# Tuning a minibinder against an RCK domain protein

The target is an RCK N-terminal domain-containing protein from Bacillota.

Target sequence: MFTRNQLRNQKVLVAGCGRFGACLAAALSEAGYDILVIDKQKSAFRRLSDSFQGFEIEGDAADVNVLEACDISHCNIVLVATDNDNTNCMIAQIAATIYHIEQVYIRLNDPDKEKLLEQTSIRAIYPARLSVQEFEQISHIALKGAAVL

Starting binder: MSEFEKRAERFIEKMKELSATHEGVEVYPLDNDDLGGDDDSFENVLLIKPPAKKGDKERTLDIYIDVDDMNDKEFNRLARVIEKLAKIIERKR

In silico complex, binder last:
């Protein structure tokens, strides 16, 4: 059985410190990951809990000079969680294709955007779809699956 | 010509100039047919093609950017992203 000291600390880059990104960054930090959060606006970092123990970088995560300064090539995981699908696709593809990051996760609102990523191993998270699923469960209203899919 | 079409044409012209001035990174527009699509989800996609390594003829995962809904600020940001990407790739060659 491994102790915590025998586990490798995985380095995670989180692009975007909105509600989703901040929640994931805080949860990953508590789970023992080495977290680096990027946002264009310094004020976004207020969403991180006071117990967050990662690094905060003010910058545009689509700017490869910012990604280089973050040492992205040595990150194990890149999570792209801004509120803009096109920005997310751009950052995720840079991480996967230029920096060869094997574990790239992207937040997407529009499932059609996934077609742009078919040649890559990028995996998508769909918050709106998950929210509709939660609404169905708590409301007890049965929704037609075709409209959701 | 619509305002969107005017913006798209200006952006494409800027990207052709970028490709002509930054050796190694090719930038050009694709339509849905170029994506192998039986689906009309996208009208305008920008392909960013990194250069092949020296001595390697077929090295590419390419970057695909949907530009259908981009305003002028988004086009200008994308141009800066491409320029910085080209410089980093050129430095690493």
């Amino acid at each position: 059985m491994f102790t915590r000291n025998q586990l490798r600390n995985q380095k995670v880059l989180v692009a975007g410190c909105g509600r989703f990104g901040a929640c994931l960054a805080a949860a990953l930090s508590e789970a023992g990951y080495d977290i680096l959060v990027i946002d264009k606006q310094k004020s976004a970092f207020r969403r991180l809990s006071d117990s967050f123990q990662g690094f905060e970088i003010e910058g545009d995560a689509a700017d490869v000079n910012v990604l280089e300064a973050c040492d992205i090539s040595h990150c194990n995981i890149v999570l792209v969680a801004t509120d803009n699908d096109n920005t997310n696709c751009m950052i995720a593809q840079i991480a996967a294709t230029i920096y060869h990051i094997e574990q790239v996760y992207i937040r997407l609102n529009d499932p059609d955007k996934e077609k742009l990523l078919e040649q890559t191993s990028i995996r998508a998270i769909y918050p709106a779809r998950l929210s509709v699923q939660e609404f169905e469960q708590i409301s007890h209203i049965a929704l037609k699956g075709a409209a959701v899919l | 010509m619509s305002e969107f079409e005017k913006r798209a044409e200006r952006f494409i012209e800027k990207m052709k100039e970028l490709s002509a001035t930054h050796e190694g990174v090719e930038v050009y527009p694709l339509d849905n047919d170029d994506l192998g699509g039986d689906d009309d989800s996208f009208e305008n996609v920008l392909l960013i093609k990194p250069p092949a390594k020296k001595g390697d003829k077929e090295r590419t995962l390419d970057i695909y950017i949907d530009v259908d809904d981009m305003n002028d600020k988004e086009f200008n940001r994308l141009a800066r992203v491409i320029e910085k990407l080209a410089k980093i790739i050129e430095r690493k060659r």

All structures and binding effects here are computed estimates, with no experimental test behind them.

## 1. What happens with isoleucine 63 to tyrosine and aspartate 66 to glutamate?

The binder's Ile63 rests against target Gln93, Ile94, Thr97 and Ile98, while its Asp66 forms a salt bridge with target Lys113. The variant ranks far worse than the parent sequence, and no reliable binding pose emerges. Tyrosine may be too bulky here, but this pair cannot separate the two swaps.

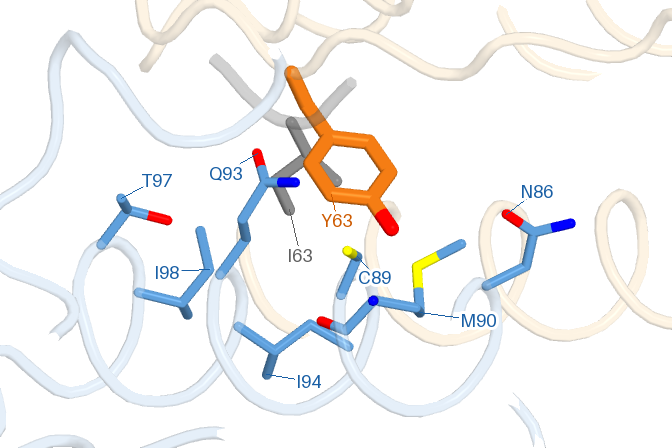
Isoleucine 63 to tyrosine near target Gln93, Ile94, Thr97 and Ile98, with the old side chain gray, the new one orange and target residues blue. In every panel, a dashed line is a polar contact in that particular model; the text goes by what most predictions agree on, which may be fewer bonds.

## 2. How does tyrosine 64 to glutamine fare?

The binder's Tyr64 touches target Leu116 and Gln119, and its backbone hydrogen-bonds to target Gln93. Predicted binding is essentially unchanged, so the parent stays. Glutamine keeps the backbone bond and the Leu116 contact, suggesting the ring is dispensable.

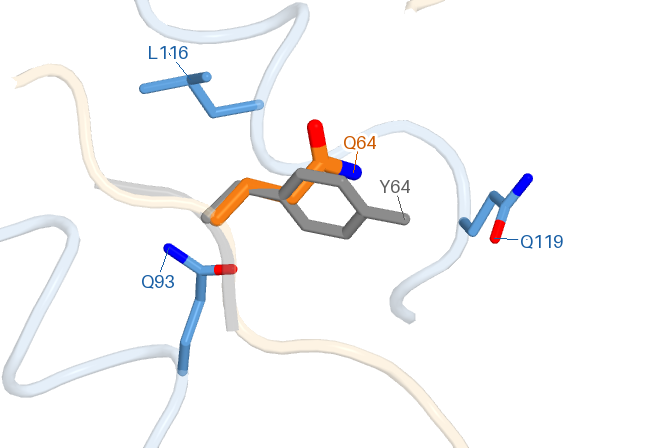
Tyrosine 64 to glutamine, with target Gln93, Leu116 and Gln119.

## 3. What does proline 50 to phenylalanine do?

Pro50, on a binder strand, lies against target Ile98. The variant ranks better and becomes the parent sequence. Phenylalanine only grazes Ile98, but binder Leu61 and Ile89 now reach that residue, while binder Ile63 loses target Thr97. The benefit may be indirect, through rearranged hydrophobic packing.

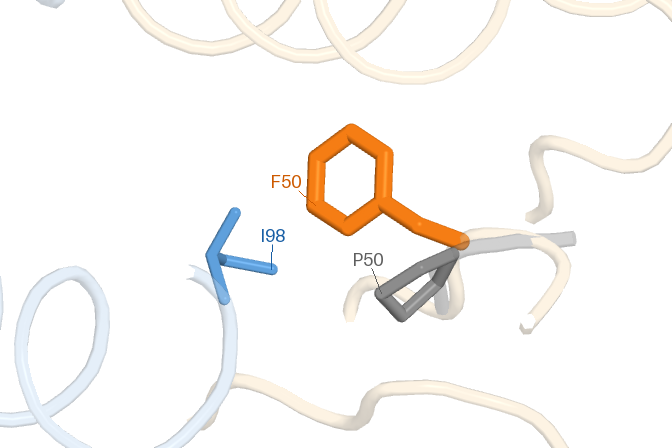
Proline 50 to phenylalanine, with target Ile98.

## 4. What about glycine 37 to leucine with lysine 84 to glutamine?

The binder's Gly37 hardly reaches target Lys115; its Lys84 forms a salt bridge with target Asp63 and touches target Val64. Predicted affinity increases, and both swaps join Phe50 in the parent sequence.

Leu37 leans on Lys115, which also gains a salt bridge from binder Asp39 and a hydrogen bond from binder Ser41. Gln84 hydrogen-bonds to Asp63 and the backbone of Val64. A better-seated loop or the new helix bonds could be responsible.

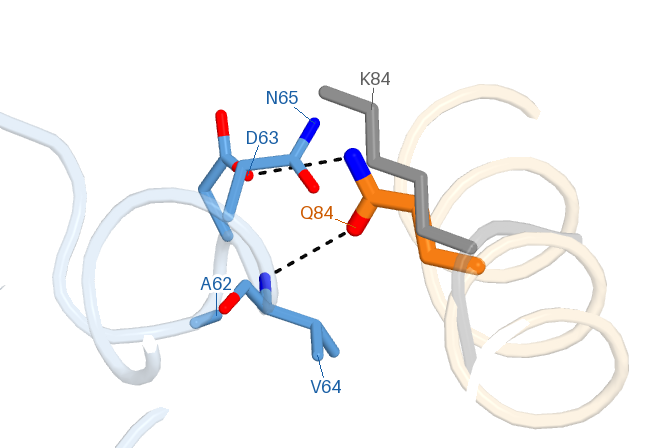
Lysine 84 to glutamine, with target Asp63 and Val64.

## 5. Does isoleucine 88 to valine matter?

Ile88, on the binder's second helix, touches target Glu68. The variant ranks level with the parent, which is retained. Valine keeps that contact and adds target Tyr99, so a smaller branched side chain seems sufficient.

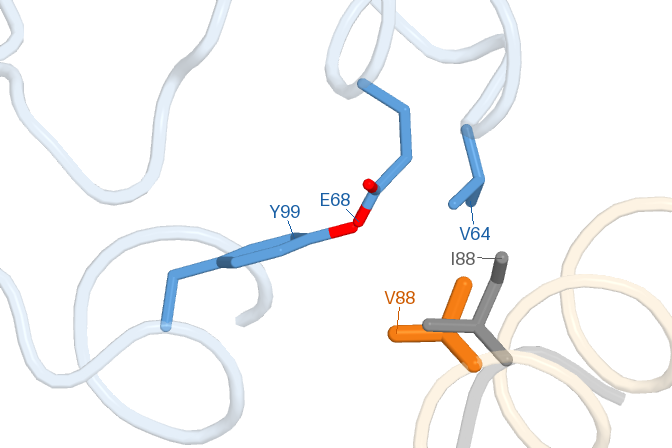
Isoleucine 88 to valine, with target Val64, Glu68 and Tyr99.

## 6. What follows from valine 81 to threonine?

The binder's Val81 sits against target Met90. Predicted affinity holds steady, and the swap is not kept. Threonine gives up that packing but hydrogen-bonds to the backbone of target Ala62, plausibly an even trade.

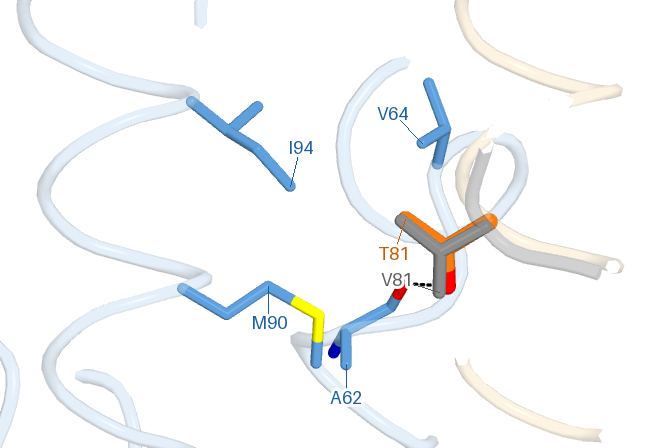
Valine 81 to threonine, with target Ala62 and Met90.

## 7. How does aspartate 40 to valine compare?

Asp40, in a binder loop, has no lasting contact with the target. The swap is expected to make little difference and is dropped. Valine meets target Asp112 and Lys115, but binder Ser41 loses its hold on both, perhaps cancelling the gain.

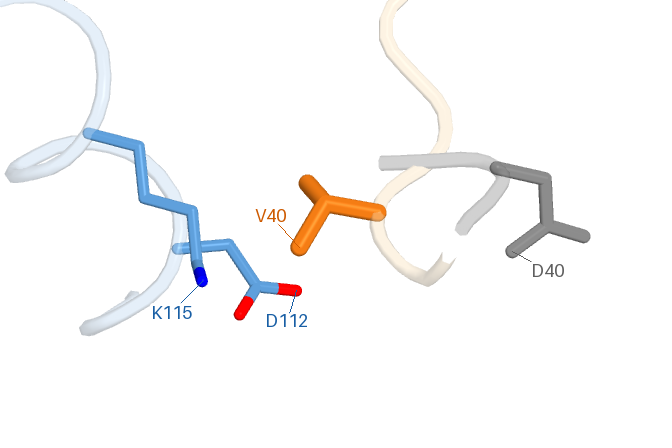
Aspartate 40 to valine, with target Asp112 and Lys115.

## 8. What if proline 29 to leucine accompanies valine 81 to threonine?

The binder's Pro29 makes no consistent target contact, while its Val81 touches target Met90. The pair performs like the parent in silico, and neither swap advances. Leu29 stays off the interface. Thr81 again bonds to the backbone of target Ala62, this time keeping Met90, so that bond appears to offer no net advantage.

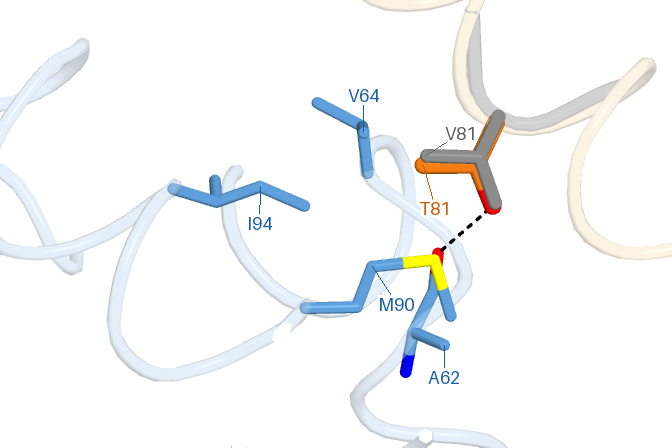
Valine 81 to threonine, with target Ala62, Val64, Met90 and Ile94.

## 9. What comes of phenylalanine 42 to tryptophan with aspartate 66 to alanine?

The binder's Phe42 nestles against target Lys113, Lys115 and Leu116, and its Asp66 pairs with Lys113. Predicted binding is weaker, so the parent stands.

Tryptophan touches target Asp112 instead of Lys115, and binder Asp39 and Ser41 lose their bonds to Lys115. Alanine contacts target Asn86 but cannot form a salt bridge. Either the disturbed loop or the missing charge could explain the decline.

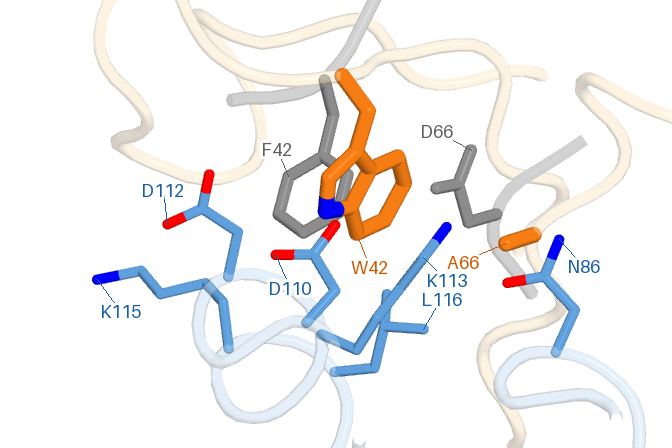
Phenylalanine 42 to tryptophan and aspartate 66 to alanine, with target Asn86, Asp112, Lys113, Lys115 and Leu116.

## 10. And phenylalanine 42 to asparagine?

This swap replaces the binder ring lying against target Lys113, Lys115 and Leu116. It underperforms in silico and is discarded. Asparagine finds no stable contact, and binder Asp39 and Ser41 release Lys115, although binder Glu43 picks it up. Phenylalanine probably anchors the loop by fitting against leucine and the lysines' hydrocarbon stems.

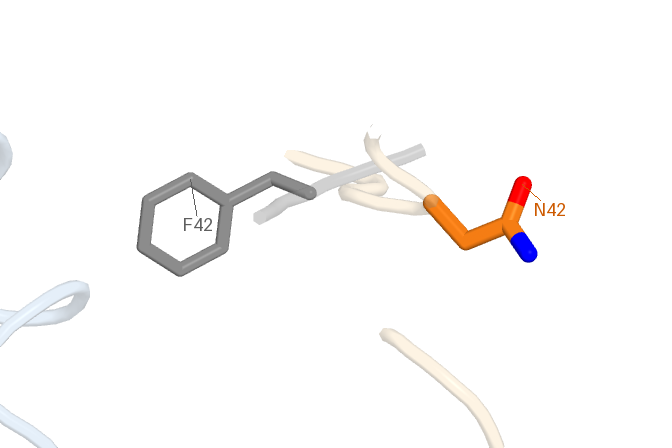
Phenylalanine 42 to asparagine, with the old binder overlaid on the new pose and no target residue close enough to draw.

## 11. What is the effect of isoleucine 63 to asparagine?

In the parent, binder Ile63 contacts target Gln93, Ile94 and Ile98. Predicted affinity decreases sharply, and isoleucine stays. Asparagine hydrogen-bonds to target Thr97 but loses the original packing. A polar amide is likely a poor substitute on this largely hydrophobic stretch of helix.

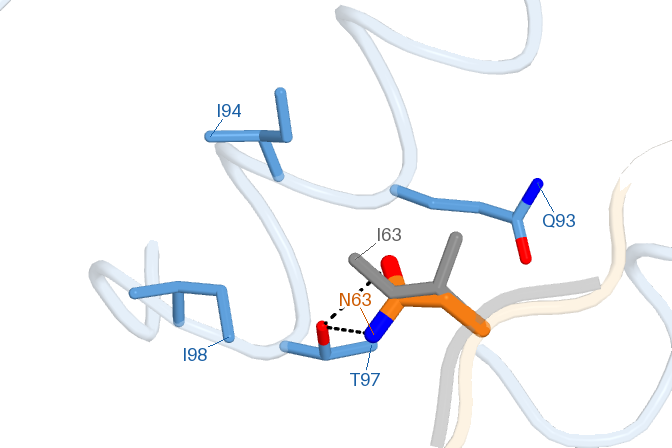
Isoleucine 63 to asparagine, with target Gln93, Ile94, Thr97 and Ile98.

## 12. What does aspartate 66 to glutamate do alone?

The binder's Asp66 forms a salt bridge with target Lys113. The variant ranks about the same, leaving the parent in place. Glutamate preserves the bridge, perhaps because flexible lysine accommodates the extra length. This points toward Tyr63 as the problem in the first variant, though that had an earlier parent.

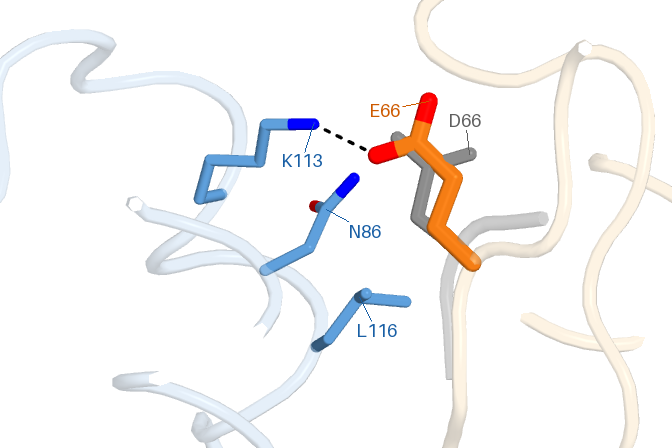
Aspartate 66 to glutamate, with target Asn86, Lys113 and Leu116.

## 13. Where does leucine 78 to lysine lead?

Leu78, on the binder's second helix, only brushes target Met90. The swap is expected to hurt and is not adopted. Lysine makes fuller contact with Met90, yet binder Ile63, Ile88 and Ile89 lose target Ile94, Glu68 and Ile98, respectively. Leucine may support the binder's own packing, which a charge could unsettle.

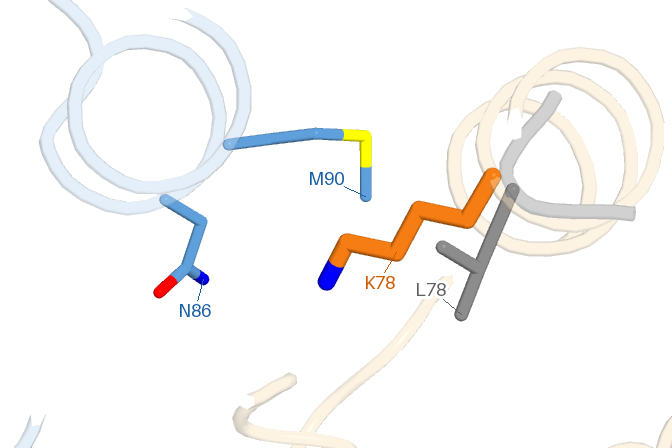
Leucine 78 to lysine, with target Asn86 and Met90.

## 14. Does arginine 77 to lysine change anything?

The binder's Arg77 forms a salt bridge with target Asp60 and a hydrogen bond with target Thr87, close to the target's like-charged Lys40. Predicted binding is comparable, and the parent remains. Lysine keeps the bridge and the proximity to Lys40 but loses Thr87, suggesting that this hydrogen bond is expendable.

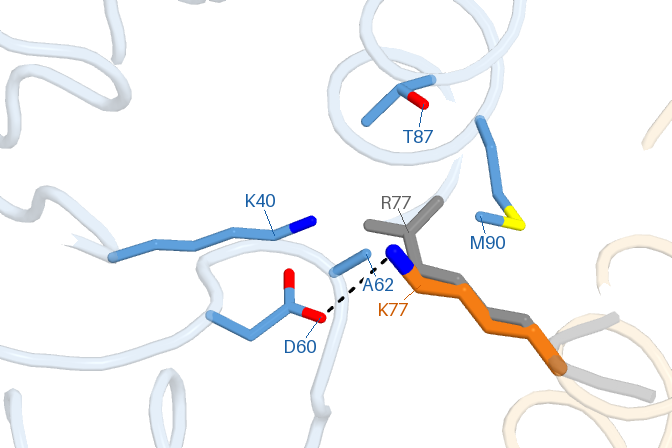
Arginine 77 to lysine, with target Lys40, Asp60 and Thr87.

## 15. How do isoleucine 63 to valine and aspartate 66 to glutamate combine?

The binder's Ile63 meets target Gln93, Ile94 and Ile98, and its Asp66 pairs with target Lys113. The variant ranks much worse and is set aside.

The binder shifts position, leaving Val63 against target Met90 instead. Glu66 retains its bridge but approaches the target's like-charged Asp110, and binder Asp39 and Ser41 lose Lys115 on the target. Since Glu66 alone is tolerated, the likely cause is valine falling short of isoleucine's reach, alone or in combination with it.

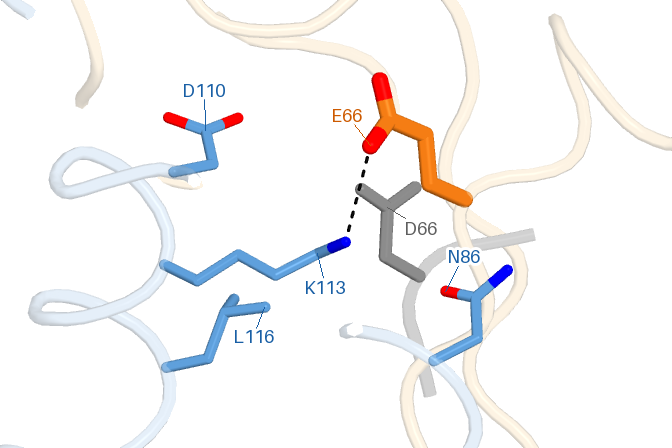
Aspartate 66 to glutamate, with target Asn86, Asp110, Lys113 and Leu116.

## What does this target want from a binder?

The best design is variant 4, which carries proline 50 to phenylalanine, glycine 37 to leucine and lysine 84 to glutamine. It ranks better than the start and has a confidently modeled interface.

Final binder: MSEFEKRAERFIEKMKELSATHEGVEVYPLDNDDLGLDDDSFENVLLIKFPAKKGDKERTLDIYIDVDDMNDKEFNRLARVIEQLAKIIERKR

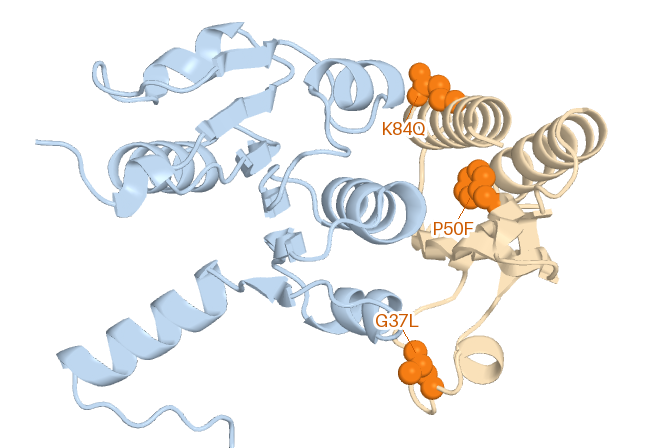
The final complex, with the target pale blue, the binder pale orange and side chains that differ from the start as orange spheres.

The predictions favor hydrophobic coverage of target Met90, Ile94 and Ile98, supplied by binder Leu61, Ile63, Ile65, Val81, Leu85 and Ile89. Position 63 looks the most demanding: every variant replacing its isoleucine ranks far worse. Phe50 is favored nearby, apparently indirectly. Around target Lys113, Lys115 and Leu116, the favored binder loop has phenylalanine at 42, accompanied by Leu37, Asp39 and Ser41.

Polar contacts seem more flexible. The models accept either acid at binder position 66 facing target Lys113, and either arginine or lysine at 77 facing target Asp60. Binder Gln84, favored together with Leu37, bonds to target Asp63 and Val64, while binder Lys92 pairs with target Glu68.

In the binder, the predictions argue against resizing Ile63 or making it polar, putting a small polar residue at 42, pairing Trp42 with Ala66, and placing lysine at 78. A new contact appears to be worth little when it displaces existing ones.